# Refining a minibinder against the helical face of a cytosolic protein

The binder covers a largely helical surface of its target, a cytosolic protein or one domain of it. Alanines, leucines and isoleucines offer nonpolar patches there, bordered by charged side chains. The 72-residue starting design lays two helices across this surface.

Target: MTVHKQRKNVRDRLVRAEGHLHGIIKMIDEEKECPDILIQIAAVRAALEKAGAIILEDHLEHCLIEAVKSGDIEPQLDELKAALQKLL

Starting binder: YNDIDEVLEDYADRSERFTRRKNRLIRKILNLLDKLESAKDSKSSSSSSKSDRDEDELIDVIQEFRDLVRSA

Every structure and effect on binding described here comes from computation, not experiment. Each trial makes changes to the incumbent, the best binder so far, and is compared with it.

## Trial 1: R66F+V69L+R70T

R66F+V69L+R70T modifies the binder's second helix, and predicted affinity falls sharply. No reliable bound structure emerges. Phenylalanine cannot keep R66's salt bridge to target E61, and leucine may crowd target A53 and I54, where V69 sits.

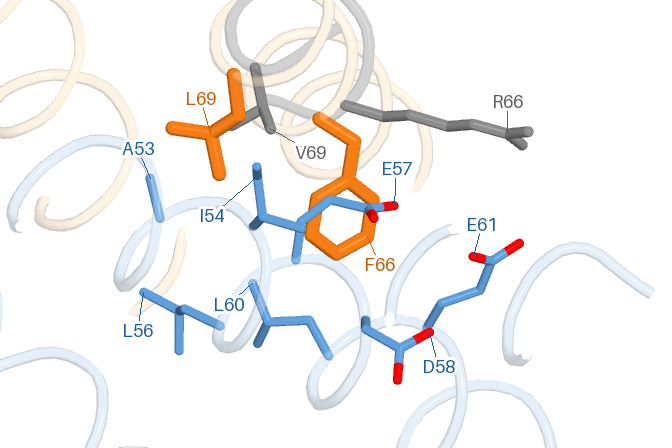
V69L and R66F are overlaid on the earlier pose near target A53, I54, E57 and E61, with old side chains gray, new ones orange and target residues blue. Dashes in these pictures mark polar contacts in a single prediction; a bond that most other predictions lack is treated as absent in the text.

## Trial 2: N23S+L30D+A72W

With N23S+L30D+A72W in place, modelled binding is far weaker than the incumbent's, and the pose is uncertain. Binder L30 normally lies against target K81, L84 and Q85, where burying aspartate is probably costly. Shrinking N23 beside target L88 or enlarging A72 beside target K50 could also contribute.

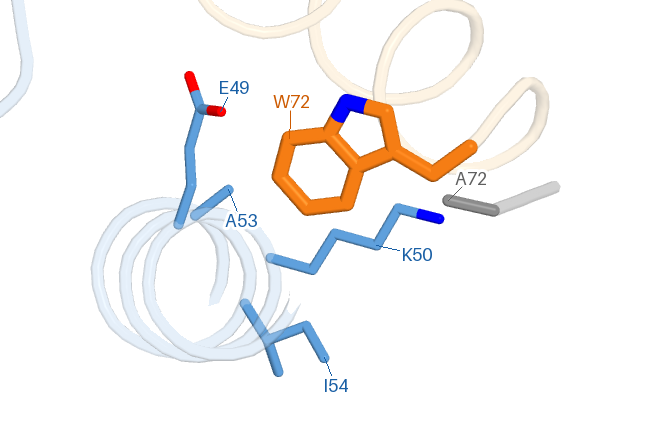
A72W is overlaid on the earlier pose near target K50 and I54.

## Trial 3: T19I+I62A

For T19I+I62A, predicted affinity goes up, making this the incumbent. On the first helix, I19 gives up threonine's hydrogen bond to target E49 but packs against both E49 and A46, plausibly a better use of a partly nonpolar spot. On the second, A62 touches target L60 instead of L64. Either change could be responsible.

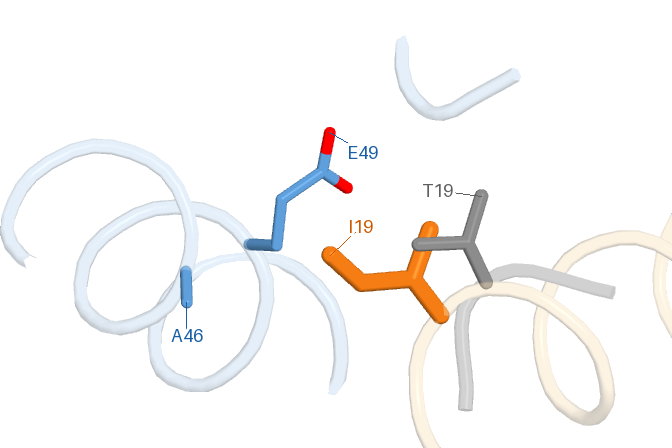
T19I is shown with target A46 and E49.

## Trial 4: D34E+K40E

As for D34E+K40E, the binder is expected to bind about as well as before, so the incumbent stays. E34 preserves the salt bridge to target K81. E40 loses lysine's bridge to target D72 and puts negative charge near D72 and E74, apparently at little net cost.

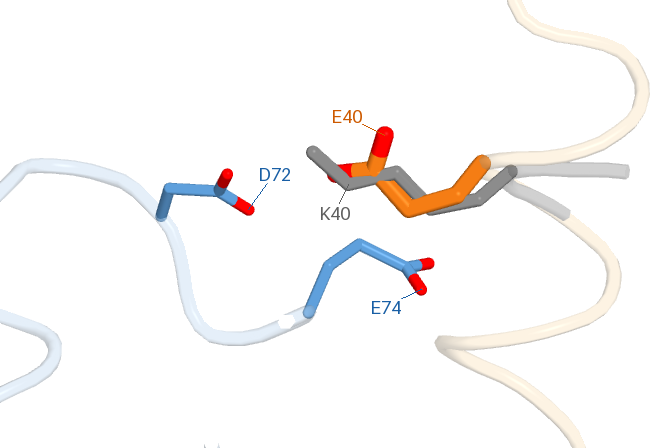
K40E is shown with target D72 and E74.

## Trial 5: F18V+R27F+R70D

Through F18V+R27F+R70D, the binder loses much of its predicted affinity and has no dependable pose. Aspartate may be repelled by target E57 and E61, which pair with the incumbent's R70. Valine offers less surface than F18 to target K50 and A53, and R27's contact with target L88 is also at stake.

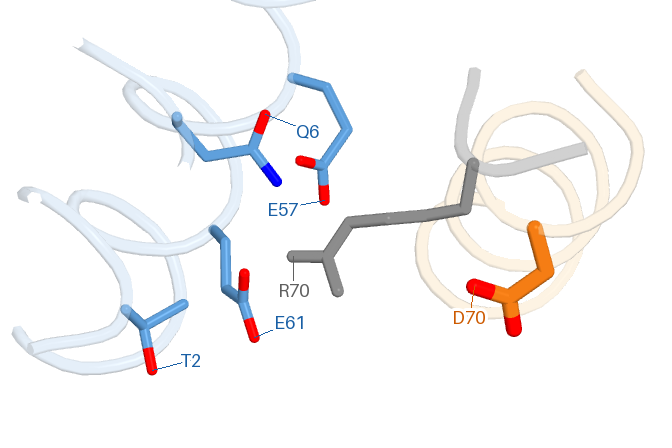
R70D is overlaid on the earlier pose near target E57 and E61.

## Trial 6: E37K+K40A+V69M

With E37K+K40A+V69M, computed binding is much weaker, and the binder cannot be placed reliably. The charge facing target K81 reverses, and the lysine pairing with target D72 disappears. Methionine, like leucine earlier, may be too large for V69's place against target A53 and I54.

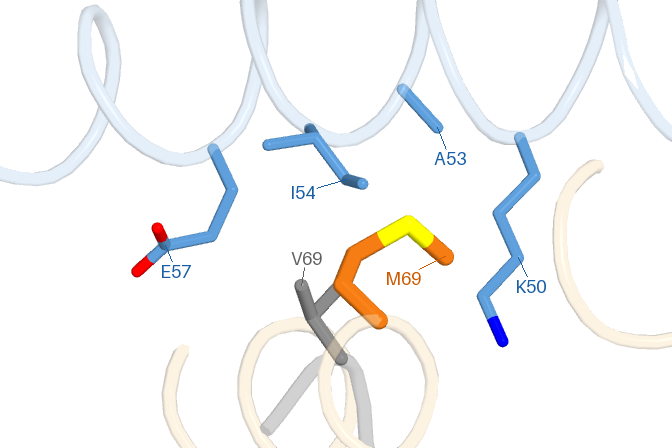
V69M is shown with target K50, A53, I54 and E57.

## Trial 7: L33F+A72T

Predicted affinity goes down for L33F+A72T. F33 keeps leucine's contacts with target L77, L80 and K81 and reaches I73 and L84 too. However, binder I29 and A62 lose packing, and T72 only grazes target K50, which alanine's backbone hydrogen-bonds. A larger side chain may gain contacts at its neighbours' expense.

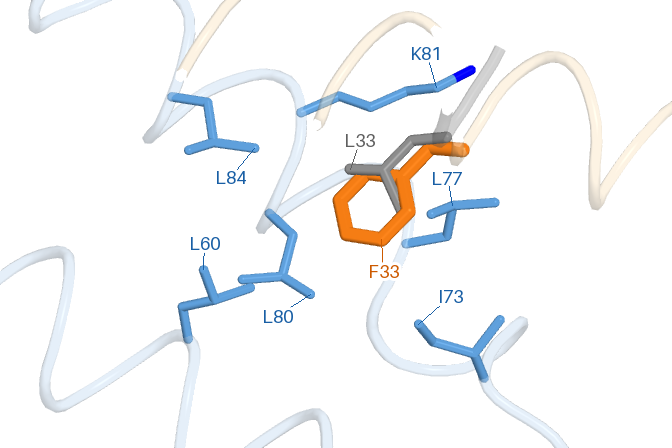
L33F is shown with target I73, L77, L80, K81 and L84.

## Trial 8: A12V+L33I+R66K

As for A12V+L33I+R66K, the binder ends up binding better in the model and becomes the incumbent. Where A12 has no lasting contact, V12 reaches target I39 and A42, and nearby binder L8, E9 and Y11 gain packing. I33 and K66 keep their predecessors' partners. Better seating of the first helix is a plausible cause, though no change is tested alone.

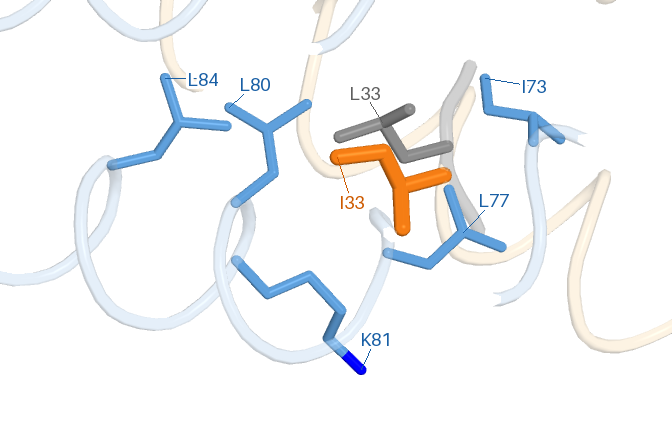
L33I is shown with target L77, L80 and K81.

## Trial 9: E16Q+N23D+L36I

E16Q+N23D+L36I alters the first helix, and predicted affinity holds steady, leaving the incumbent in place. D23 rests on target L88 as asparagine does. Q16 just brushes target R45, and I36 loosens leucine's contact with target L77, suggesting that these positions have some latitude.

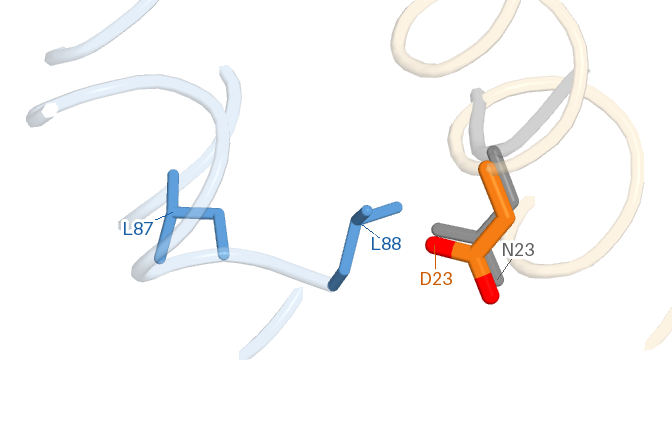
N23D is shown with target L87 and L88.

## Trial 10: I19V+N23W+R70M

With I19V+N23W+R70M in place, expected binding is far below the incumbent's, with no trustworthy pose. Tryptophan may be too bulky beside target L88, and valine offers less than isoleucine to target E49. Binder R70 only skims target Q6 in this incumbent, so its contacts explain little.

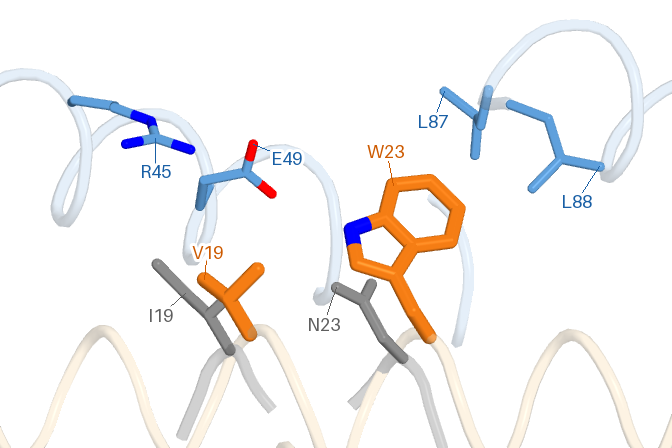
N23W and I19V are shown with target R45, E49, L87 and L88.

## Trial 11: Y11D+R27I+L30Q

For Y11D+R27I+L30Q, computed affinity is sharply down. D11 loses tyrosine's packing on target A43 and A46, and I27 all but leaves target L88. Q30 keeps target L84 but loses K81 and Q85. Packing thins along the first helix, which probably explains the drop.

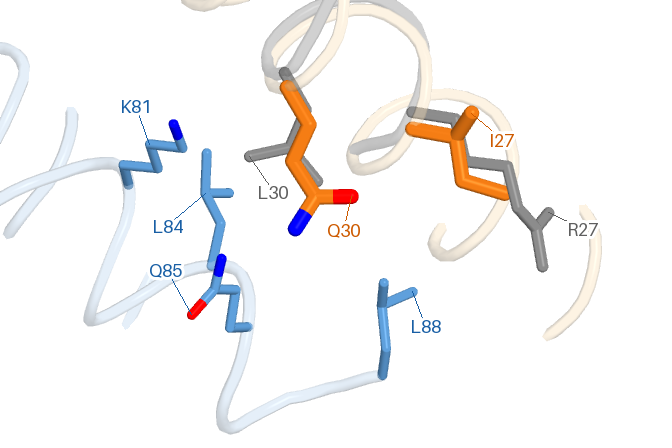
L30Q and R27I are shown with target K81, L84, Q85 and L88.

## Trial 12: F65M+K66N+A72E

As for F65M+K66N+A72E, the binder is predicted to bind worse. M65 keeps target E57 but loses the aromatic ring's contact with L56. N66 trades the salt bridge to target E61 for a hydrogen bond to E57, and E72 mostly withdraws from target K50.

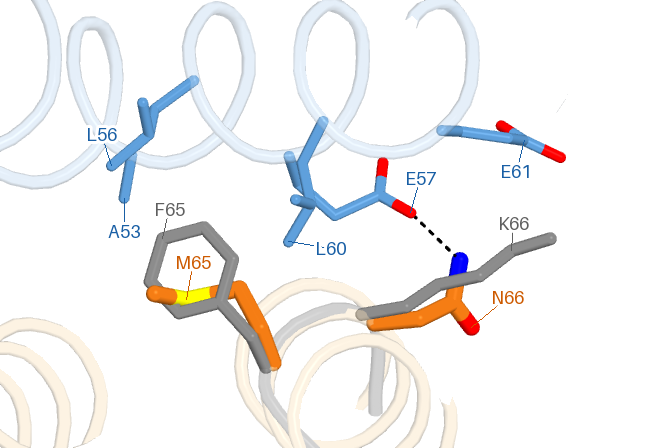
F65M and K66N are shown with target L56, E57 and E61.

## Trial 13: I19M+L30F

Through I19M+L30F, the binder's modelled affinity falls. M19 still meets target E49, and F30 still meets target K81, L84 and Q85. Only binder E9's packing on target I39 disappears, so the contacts give no clear explanation. Side-chain shape may matter as well as hydrophobicity.

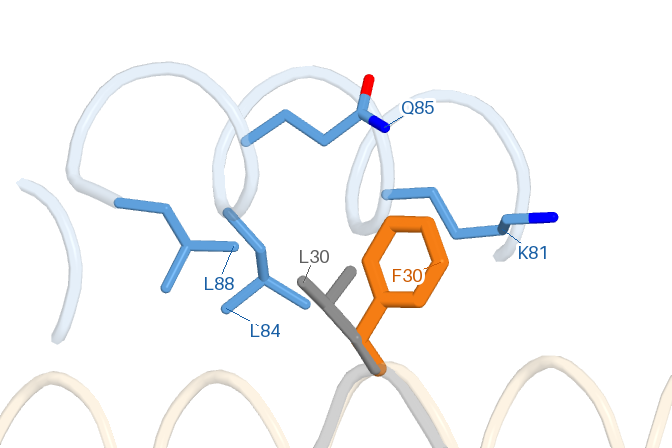
L30F is shown with target K81, L84 and Q85.

## Trial 14: L36F+K66N+A72M

With L36F+K66N+A72M, predicted binding roughly matches the incumbent's, and the changes are not kept. F36 extends from target L77 to I73 and E74, while M72 adds target I54. N66 again loses the bridge to target E61, which is either dispensable or offset by the extra packing.

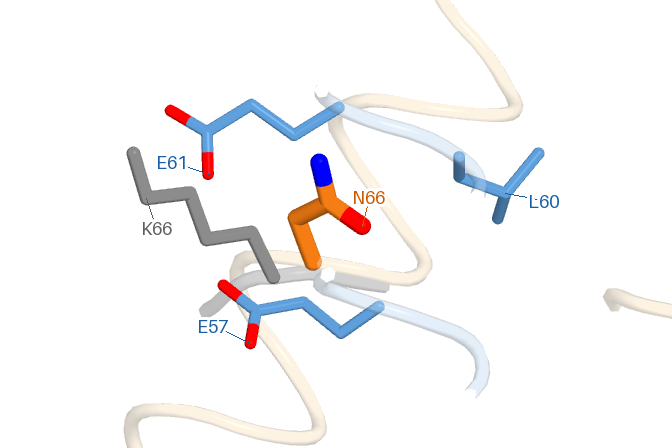
K66N is shown with target E57, L60 and E61.

## Trial 15: E37K+A72N

Computed affinity is flat for E37K+A72N, so the incumbent stands. Binder E37 pairs with target K81 but lies near D78. Lysine reverses that arrangement and adds packing on target L77, so attraction and repulsion may simply trade places. N72 exchanges packing on target K50 for a backbone hydrogen bond.

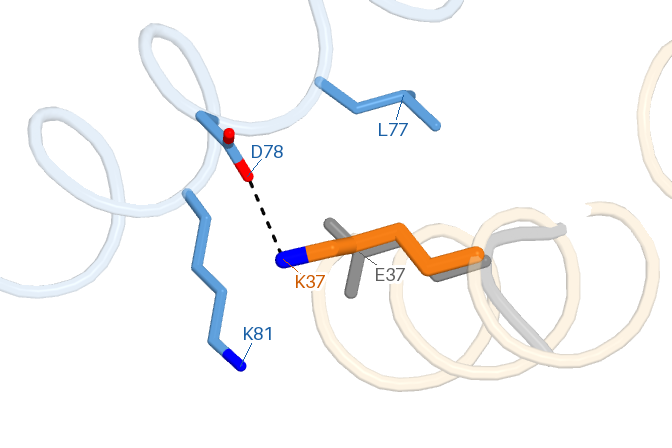
E37K is shown with target L77, D78 and K81.

## Trial 16: S15G+I29M+E37K

As for S15G+I29M+E37K, the binder is expected to bind better and becomes the incumbent. Flexible M29 keeps target L84 and also reaches L60, spanning the target's helices. G15, like serine, hardly meets target A46, while binder I19 gains target R45. K37 repeats its contacts from the previous, neutral trial, hinting that the gain involves the other changes.

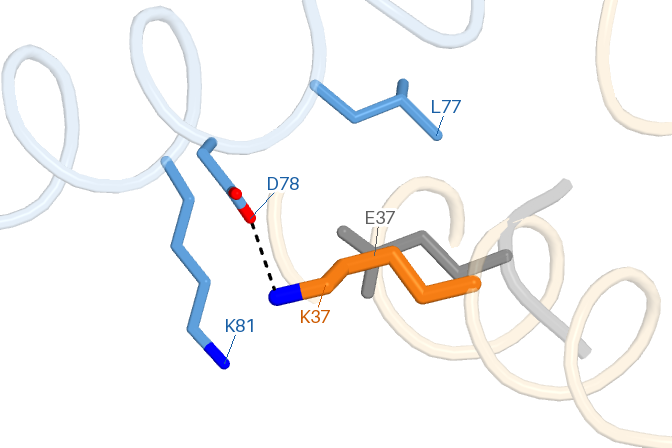
E37K is shown with target L77, D78 and K81.

## Trial 17: I19R+L30E+F65L

I19R+L30E+F65L modifies both helices, and predicted affinity falls steeply, leaving no credible pose. Arginine would bring positive charge near target R45, and glutamate would put charge against target L84. Leucine probably covers less of target A53, L56, E57 and L60 than F65 does.

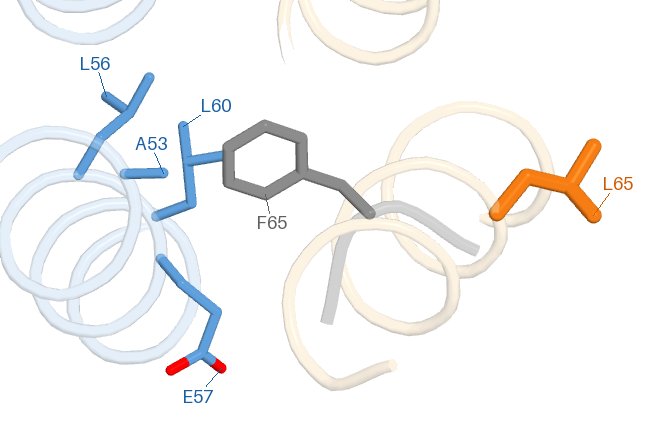
F65L is overlaid on the earlier pose near target A53, L56, E57 and L60.

## Trial 18: N23D+A72N

With N23D+A72N in place, modelled binding is about the same as for the incumbent, which is retained. D23 again preserves packing on target L88. N72 loses alanine's contacts with target K50 and only brushes R13, suggesting that the binder's last residue is not essential.

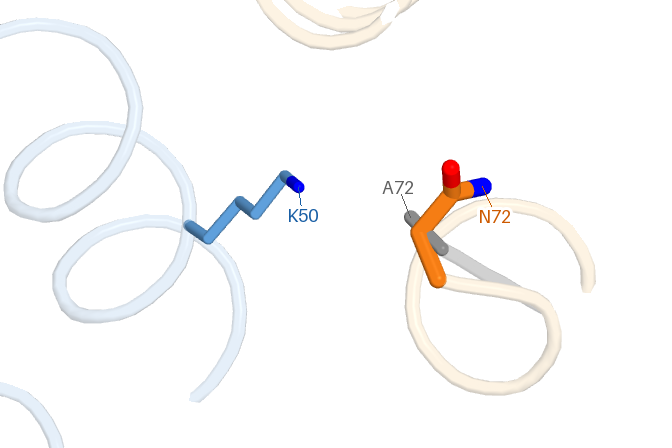
A72N is shown with target K50.

## What the target wants from a binder

The best design comes from trial 16 and carries A12V+S15G+T19I+I29M+L33I+E37K+I62A+R66K. Its modelled interface is confident, and its predicted binding is far better than the starting design's.

Final binder: YNDIDEVLEDYVDRGERFIRRKNRLIRKMLNLIDKLKSAKDSKSSSSSSKSDRDEDELIDVAQEFKDLVRSA

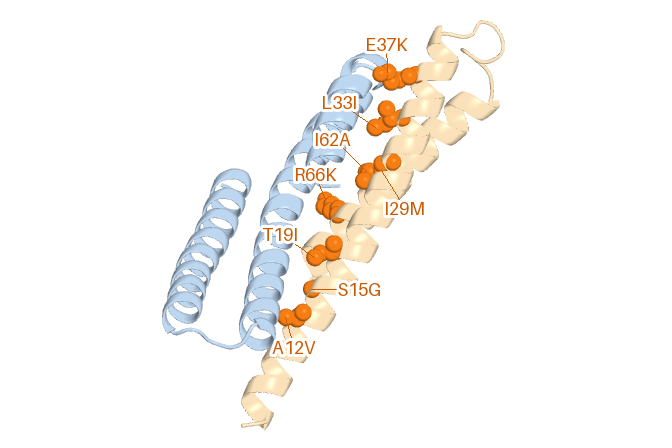
The final complex shows the target in pale blue, the binder in pale orange and side chains that differ from the start as orange spheres.

The predictions favor well-fitted nonpolar side chains along the first helix. Binder I26, M29, L30 and I33 cover the target's leucine-rich patch, including L77, L80, L84 and L88, while binder L8, Y11, V12 and I19 follow the target from I39 to E49. Binder F18 and, on the second helix, aromatic F65 and compact V69 gather around target A53.

At the margins, the favored design pairs binder K22 with target E49, D34 with K81, and K66 and R70 with the acidic E61 and E57. Binder positions 34, 37 and 40 appear more forgiving.

The predictions argue against replacing binder L30 or F65, putting polar residues at 11 or 19, and adding much bulk at 23, 33 or 69. Because the changes come in groups, these single-position preferences remain inferences.